The target is a DUF961 family protein from Bacillota.

Target sequence: MELKFVIPNMEKTFGNLEFAGEDKVVQRRINGRLTVLSRSYNLYSDVQRADDIVVVLPAEAGEKHFGFEERVKLVNPRITAEGYKIGTRGFTNYLLHADDMIPFTVDEYTSIGELNRLWEMVSELPEELQSELSALLTHFSSIEELSEHQEDIIIHSDCDDMYDVARYYIEETGALGEVPASLQNYIDYQAYGRDLDLSGTFISTNHGIFEIVY

Starting minibinder: SPYYSKDLSLAYIMVAMLPGGSLQAVIEAHPGVFDRSKELIARREGLSPAEVEELIDELAALGQEMRERGASPEQKRERAREFLAEFRRRRQ

Structure prediction before any mutation:
């Protein structure tokens, strides 16, 4: 079976690539005009160290101008194998193709943007939410979602369980209204807390109970 | 944004200084971002894998210290700049 190409694991196969000079330009006469078909460049790989690496780019990628040993990244790299012989012995030449070759710093700028965004999203949250971010993400699917709902979170810092939350709502907010003195000893806080937990969203954390109000 | 860092190493340090469970939660929510940036930082600063892990441990400790101190975002950024300058000096 003859394979057309293989898509490599670039990290494991080549690691980091550095520009090592121009190689050649392939041209053909098309309709009486000399037309560039491809350009190739020499690369150094910190994994393949001893081997010359040549990448072939299509003409539409344009001429590439990099400093010697400048780090580069390949766009859509792929490998073809070409067989040849010296005498009776068969050998394989591997050809590396890509759609483009760009400065590695383009990837670096993307990473800078992503890191800055992550820092900003977290740092803009109230400190109480930052400290329990892991627990809150068991409920919210993303930091973005958490941030959108940050004003919908009630922090019960003095509560360890749903009994305490029930006491807070009954005693501090008057959730049952005024309870006659004759009935105050019959308040089932545990049952009330269980009903709250069934009908609402409560997250136990090291800093109390967090309630999400929709 | 007043906290935007144009230097990759500084941007990485700022995230790595997120205190306690915040950093771990960010890594779990965005696993490719931190790992990809870790590789870039290792190459940029000339670090072995072991040296990168030591750096991350130092930054986690620094982040926790800054949280306990109640540092503002600007105070954290200034400390991160100082750390990066010191880190680069001791490796020369």
């Amino acid at each position: 079976m003859e394979l057309k190409f293989v898509i490599p694991n670039m990290e494991k196969t080549f690691g980091n690539l550095e520009f090592a000079g121009e190689d050649k330009v392939v041209q053909r006469r098309i309709n009486g005009r000399l037309t560039v078909l491809s350009r190739s460049y020499n690369l150094y790989s910190d994994v393949q160290r001893a081997d010359d690496i040549v990448v072939v780019l299509p003409a539409e990628a344009g001429e590439k101008h990099f400093g010697f040993e400048e780090r580069v990244k390949l766009v859509n790299p792929r490998i073809t194998a070409e067989g040849y012989k010296i005498g009776t012995r068969g050998f394989t030449n591997y050809l590396l193709h890509a759609d483009d070759m760009i400065p590695f710093t383009v990837d670096e700028y993307t990473s800078i943007g992503e890191l800055n965004r992550l820092w900003e999203m977290v740092s803009e949250l109230p400190e109480e939410l930052q400290s329990e971010l892991s627990a809150l993400l068991t409920h919210f699917s993303s930091i973005e979602e958490l941030s959108e709902h940050q004003e919908d979170i009630i922090i019960h810092s003095d509560c360890d369980d749903m009994y305490d939350v029930a006491r807070y709502y009954i005693e501090e907010t008057g959730a049952l209204g005024e309870v006659p003195a004759s009935l105050q000893n019959y308040i089932d806080y545990q049952a009330y807390g269980r009903d709250l937990d069934l009908s609402g969203t409560f997250i136990s954390t090291n800093h109390g109970i967090f309630e999400i109000v929709y | 944004s007043p906290y935007y860092s144009k230097d990759l190493s500084l941007a990485y340090i700022m995230v790595a200084m997120l205190p306690g469970g915040s950093l771990q939660a960010v890594i779990e929510a965005h696993p490719g971002v931190f790992d990809r940036s870790k590789e870039l930082i290792a190459r940029r600063e000339g670090l072995s894998p072991a040296e990168v892990e030591e750096l991350i441990d130092e930054l986690a400790a620094l982040g926790q210290e800054m949280r306990e101190r109640g540092a503002s975002p600007e105070q954290k950024r200034e400390r991160a700049r100082e750390f990066l300058a010191e880190f680069r000096r001791r490796r020369q």

All structures and effects on binding described here were computed rather than measured.

The first variant changed the binder's Y to S at position 4 and H to N at position 30, and came out far behind in the prediction. Y4 had rested against target I112 and N116, and H30 against target L118. The smaller side chains probably covered these poorly, though no reliable complex emerged to show it.

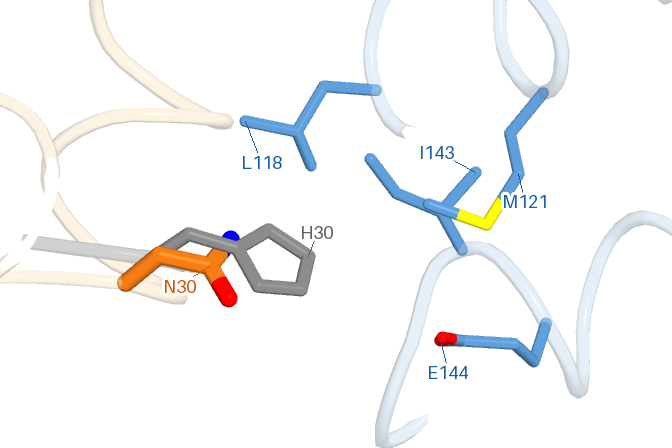
H to N at position 30 near target L118 and I143, with the old side chain gray, the new one orange and target residues blue. Throughout, dashed lines are the polar contacts of just the one model drawn; only those that persist from model to model count as bonds in the text.

Y to A at position 4 with P to V at position 19 was predicted to be very damaging. The binder could not be placed confidently. P19 had lacked a steady contact, so the loss of the Y4 ring was the likelier cause.

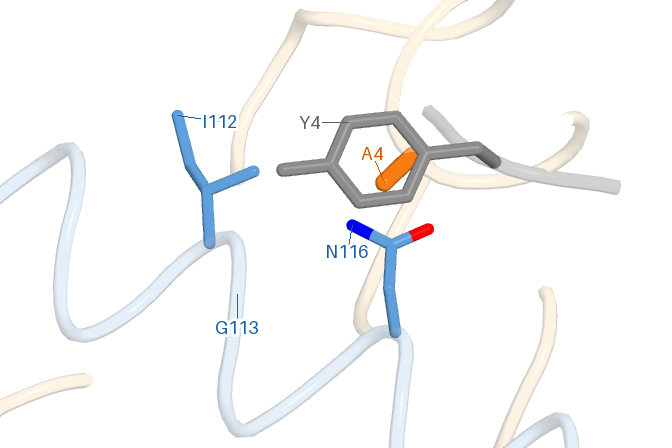
Y to A at position 4 near target I112 and N116.

Y to R at position 3, L to V at 8 and G to K at 21 came out far behind in the prediction, leaving the pose uncertain. Y3 had met target W119 and L8 had spanned target E108, S111 and I112, while G21 only grazed target S134. Hydrophobic packing may have suffered in two places.

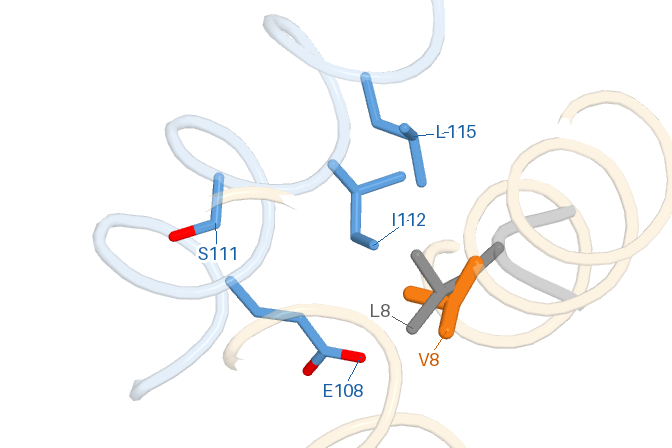
L to V at position 8 near target E108, S111 and I112.

Pairing V to N at position 33 with R to D at 43 was predicted to be severely damaging. V33 had lain against target E114 and L115, and R43 had formed a salt bridge with target E18. No dependable pose resulted, but a polar group beside leucine and a reversed charge were both plausible costs.

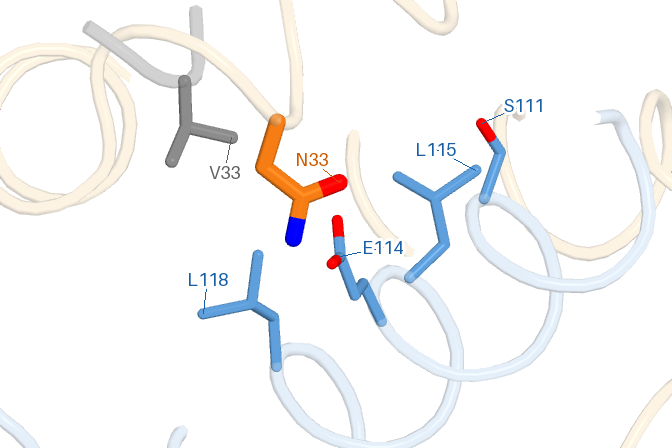
V to N at position 33 near target E114 and L115.

With Y to Q at position 4, S to I at 5 and R to Y at 44, the prediction put the variant far behind, with no settled placement. The edits removed the Y4 ring and R44's salt bridge to target E108, and may have disturbed S5's backbone hydrogen bond to target N116.

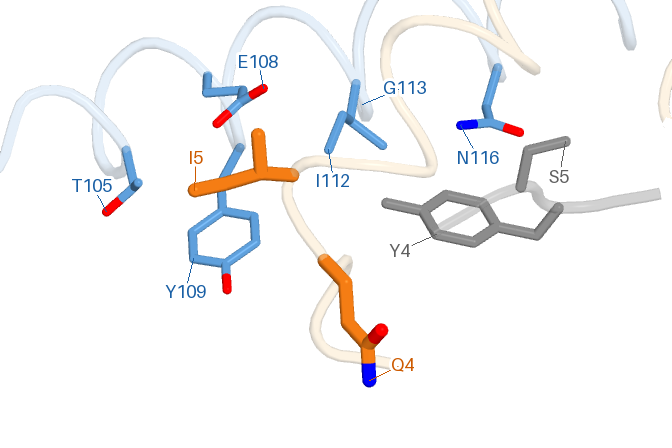
Y to Q at position 4 and S to I at 5 near target I112 and N116.

S to T at position 5, S to N at 22 and L to A at 59 came out far ahead in the prediction. S22 had only brushed target Q130 and L133. The longer N22 packed against L133 and hydrogen-bonded to the target backbone at Q130, S131 and S134, as well as to the S134 side chain. Binder L18, V26 and F34 also gained contacts with target S123, I143 and L115, respectively.

An amide can both donate and accept hydrogen bonds, making N22 the likeliest contributor, although it was not tested alone. T5 kept the backbone bond to target N116, and position 59 had no steady contact either way. All three edits entered the parent sequence.

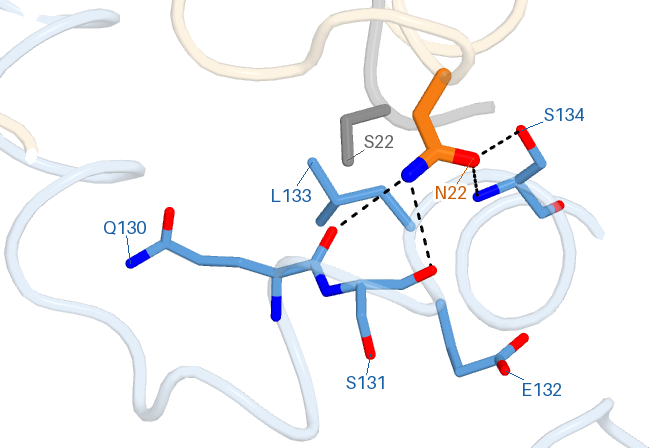
S to N at position 22 near target Q130, S131 and S134.

N to A at position 22, A to D at 25 and R to M at 36 were together predicted to be very damaging. A22 still touched target L133 but lost the hydrogen bonds, and M36 lost arginine's bonds to target S111 and E114. New hydrogen bonds from D25 to target S134 apparently could not compensate.

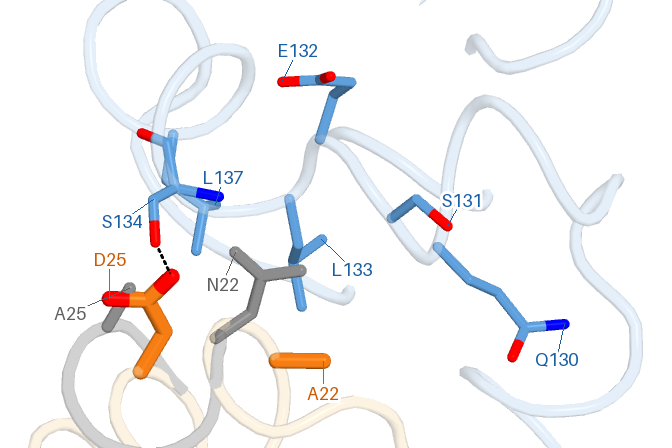
N to A at position 22 and A to D at 25 near target L133, S134 and L137.

The variant carrying M to L at position 14, N to F at 22 and R to K at 36 fell far behind in the prediction and lacked a trustworthy pose. Phenylalanine could not supply N22's hydrogen bonds. The milder edits may also have upset M14's fit against target W119 and R36's polar contacts.

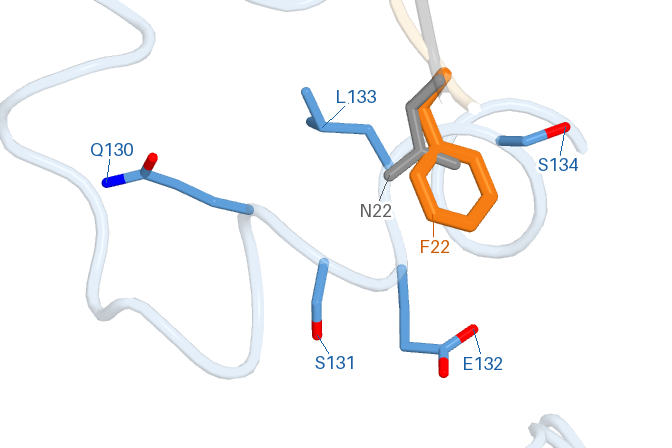
N to F at position 22 near target Q130, L133 and S134.

R to L at position 36 plus L to R at 40 was predicted to be highly damaging. R36's salt bridge was removed, along with the leucine that had leaned on target E108. An arginine at 40 might have paired with that glutamate, but no credible complex supported the idea.

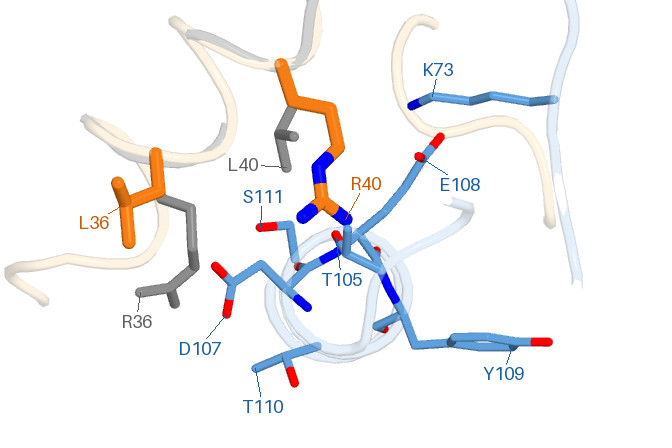
R to L at position 36 and L to R at 40 near target D107, E108 and S111.

S to T at position 37 and R to V at 43 came out behind in the prediction. T37 packed against target L115, which serine had only skimmed, and position 43 had no steady partner in either design. The contacts did not explain the decline.

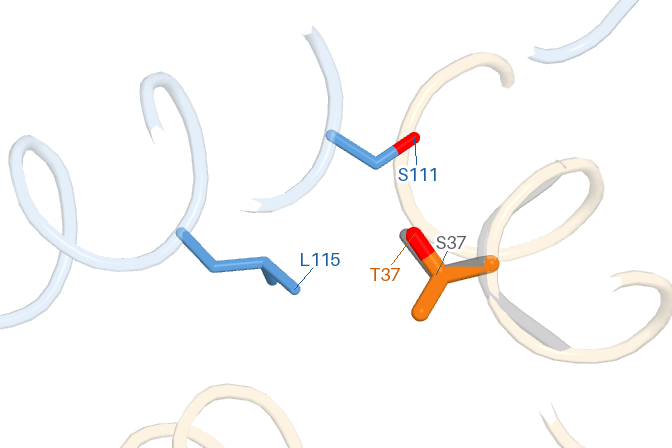
S to T at position 37 near target S111 and L115.

Changing A to L at position 11, V to M at 33 and F to W at 34 was predicted to be very damaging. All three positions had met target L115. L11 reached additional residues, but W34 lost target L118, the binder shifted, and its N22 lost a hydrogen bond to target S134. The combined bulk probably overfilled this patch.

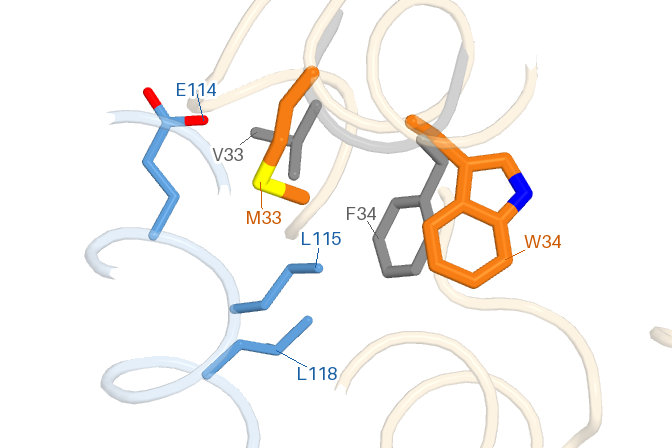
V to M at position 33 and F to W at 34 near target E114, L115 and L118.

P to V at position 19 with R to N at 44 was predicted to be advantageous. V19 settled against target L133, which proline had hardly reached, while N44 gave up the salt bridge to target E108 and binder Y12 left target L115. The new hydrophobic contact may have outweighed those losses, though neither edit was isolated. Both joined the parent sequence.

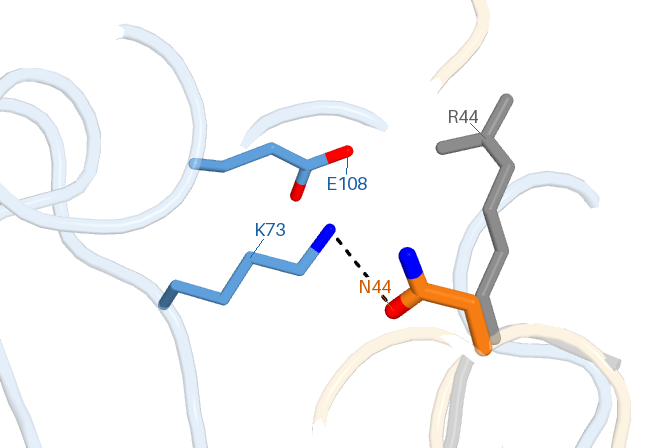
R to N at position 44 near target K73 and E108.

L to V at position 8, L to K at 40 and R to E at 43 landed far behind in the prediction. In a shifted pose, the shorter V8 lost all of leucine's contacts, and K40 kept target D107 but not E108. Removing R43's like charge beside target K73 seemingly did not offset this.

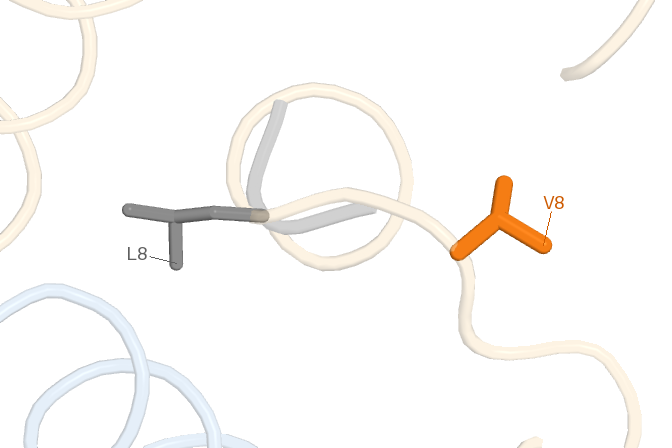
L to V at binder position 8.

Combining T to D at position 5, N to F at 22 and R to K at 67 was predicted to be severely damaging. D5 lost the bond to target N116, and K67 lost arginine's salt bridge to target E127. The binder moved, with F22 lying against target W119, V122 and Q130, apparently a poor exchange for the polar anchors.

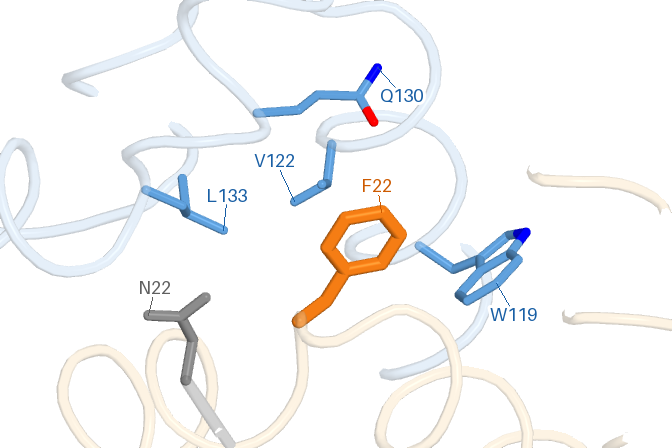
N to F at position 22 near target W119, V122 and Q130.

Y to F at position 3, R to L at 36 and R to A at 77 came out far behind in the prediction, with the binding mode unresolved. Y3 and R77 had both contacted target W119, and R36 had paired with target D107. Since F3 kept a ring, the lost arginines seemed the likelier causes.

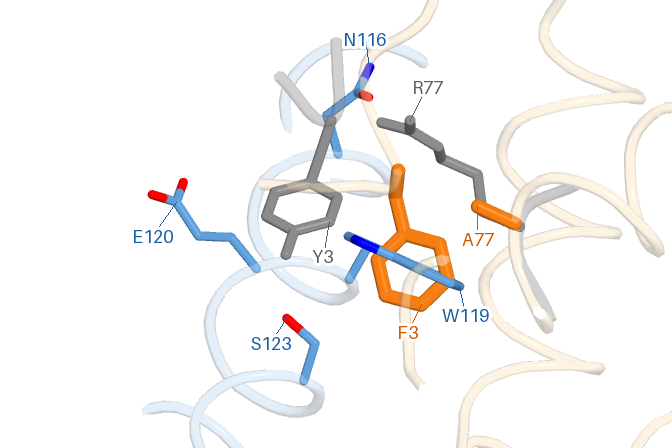
Y to F at position 3 and R to A at 77 near target W119.

The prediction placed N to S at position 22, H to L at 30 and R to L at 43 far behind the parent sequence. S22 kept only target L133. L30 retained target L118 but lost histidine's contacts with target S142 and I143, including a hydrogen bond to the I143 backbone. L43 had no steady partner, so the missing hydrogen bonds probably mattered most.

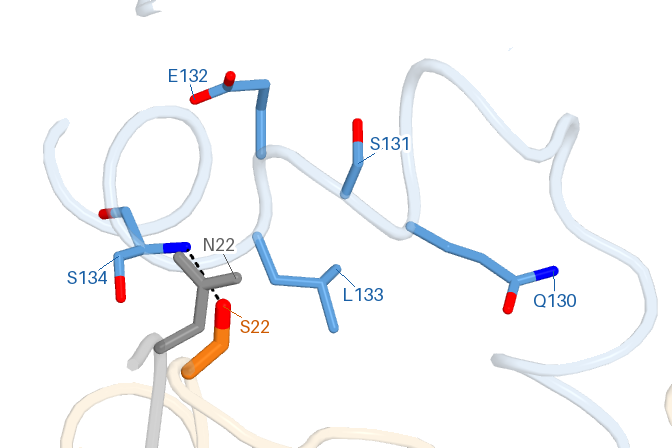
N to S at position 22 near target Q130, L133 and S134.

A to L at position 11 with L to S at 18 was predicted to be very damaging, and gave no convincing complex. L18 had covered target W119, V122 and S123, a surface ill suited to a small polar serine. L11 may also have crowded target L115.

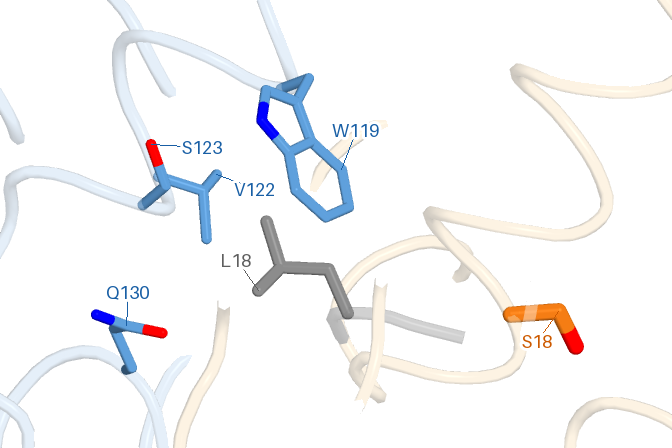
L to S at position 18 near target W119, V122 and S123.

L to D at position 8 and H to S at 30 came out far behind in the prediction. With the pose undetermined, plausible causes were repulsion between D8 and target E108, lost packing on target I112, and a serine too short to reach target I143.

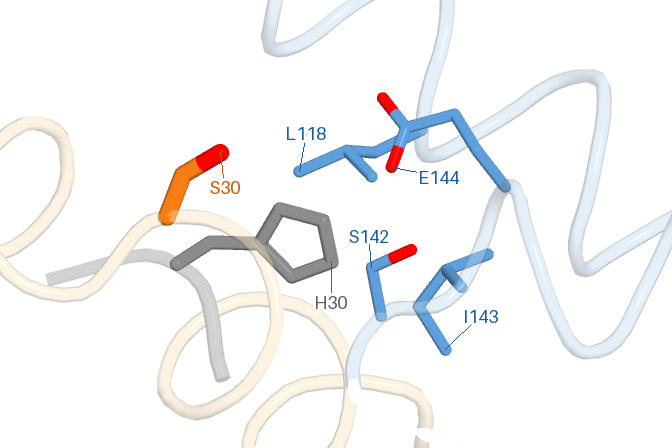
H to S at position 30 near target L118, S142 and I143.

The best design overall came out far ahead of the start in the prediction, with a confidently modelled interface. It carried S to T at position 5, P to V at 19, S to N at 22, R to N at 44 and L to A at 59.

Final sequence: SPYYTKDLSLAYIMVAMLVGGNLQAVIEAHPGVFDRSKELIARNEGLSPAEVEELIDEAAALGQEMRERGASPEQKRERAREFLAEFRRRRQ

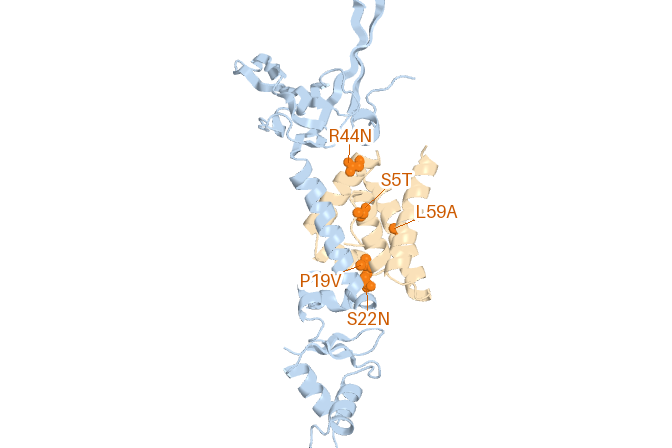
The final complex, with the target pale blue, the binder pale orange and side chains that differ from the start as orange spheres.

The predictions favored close hydrophobic coverage of target I112, L115, L118, W119 and V122. On the binder, that meant rings at 3, 4 and 34, leucines at 8 and 18, methionine at 14, and compact side chains at 11, 15 and 33, with V19 extending the coverage to target L133. Around this core they favored polar anchors: binder N22 and H30 bonding to the target backbone, T5's backbone meeting target N116, and R36 and R67 pairing with target D107 and E127.

Because edits always came in groups, the preferences at single positions remained inferences. The predictions disfavored variants that shortened the packing residues or made them polar, added bulk around target L115, or replaced binder N22, H30 or R36.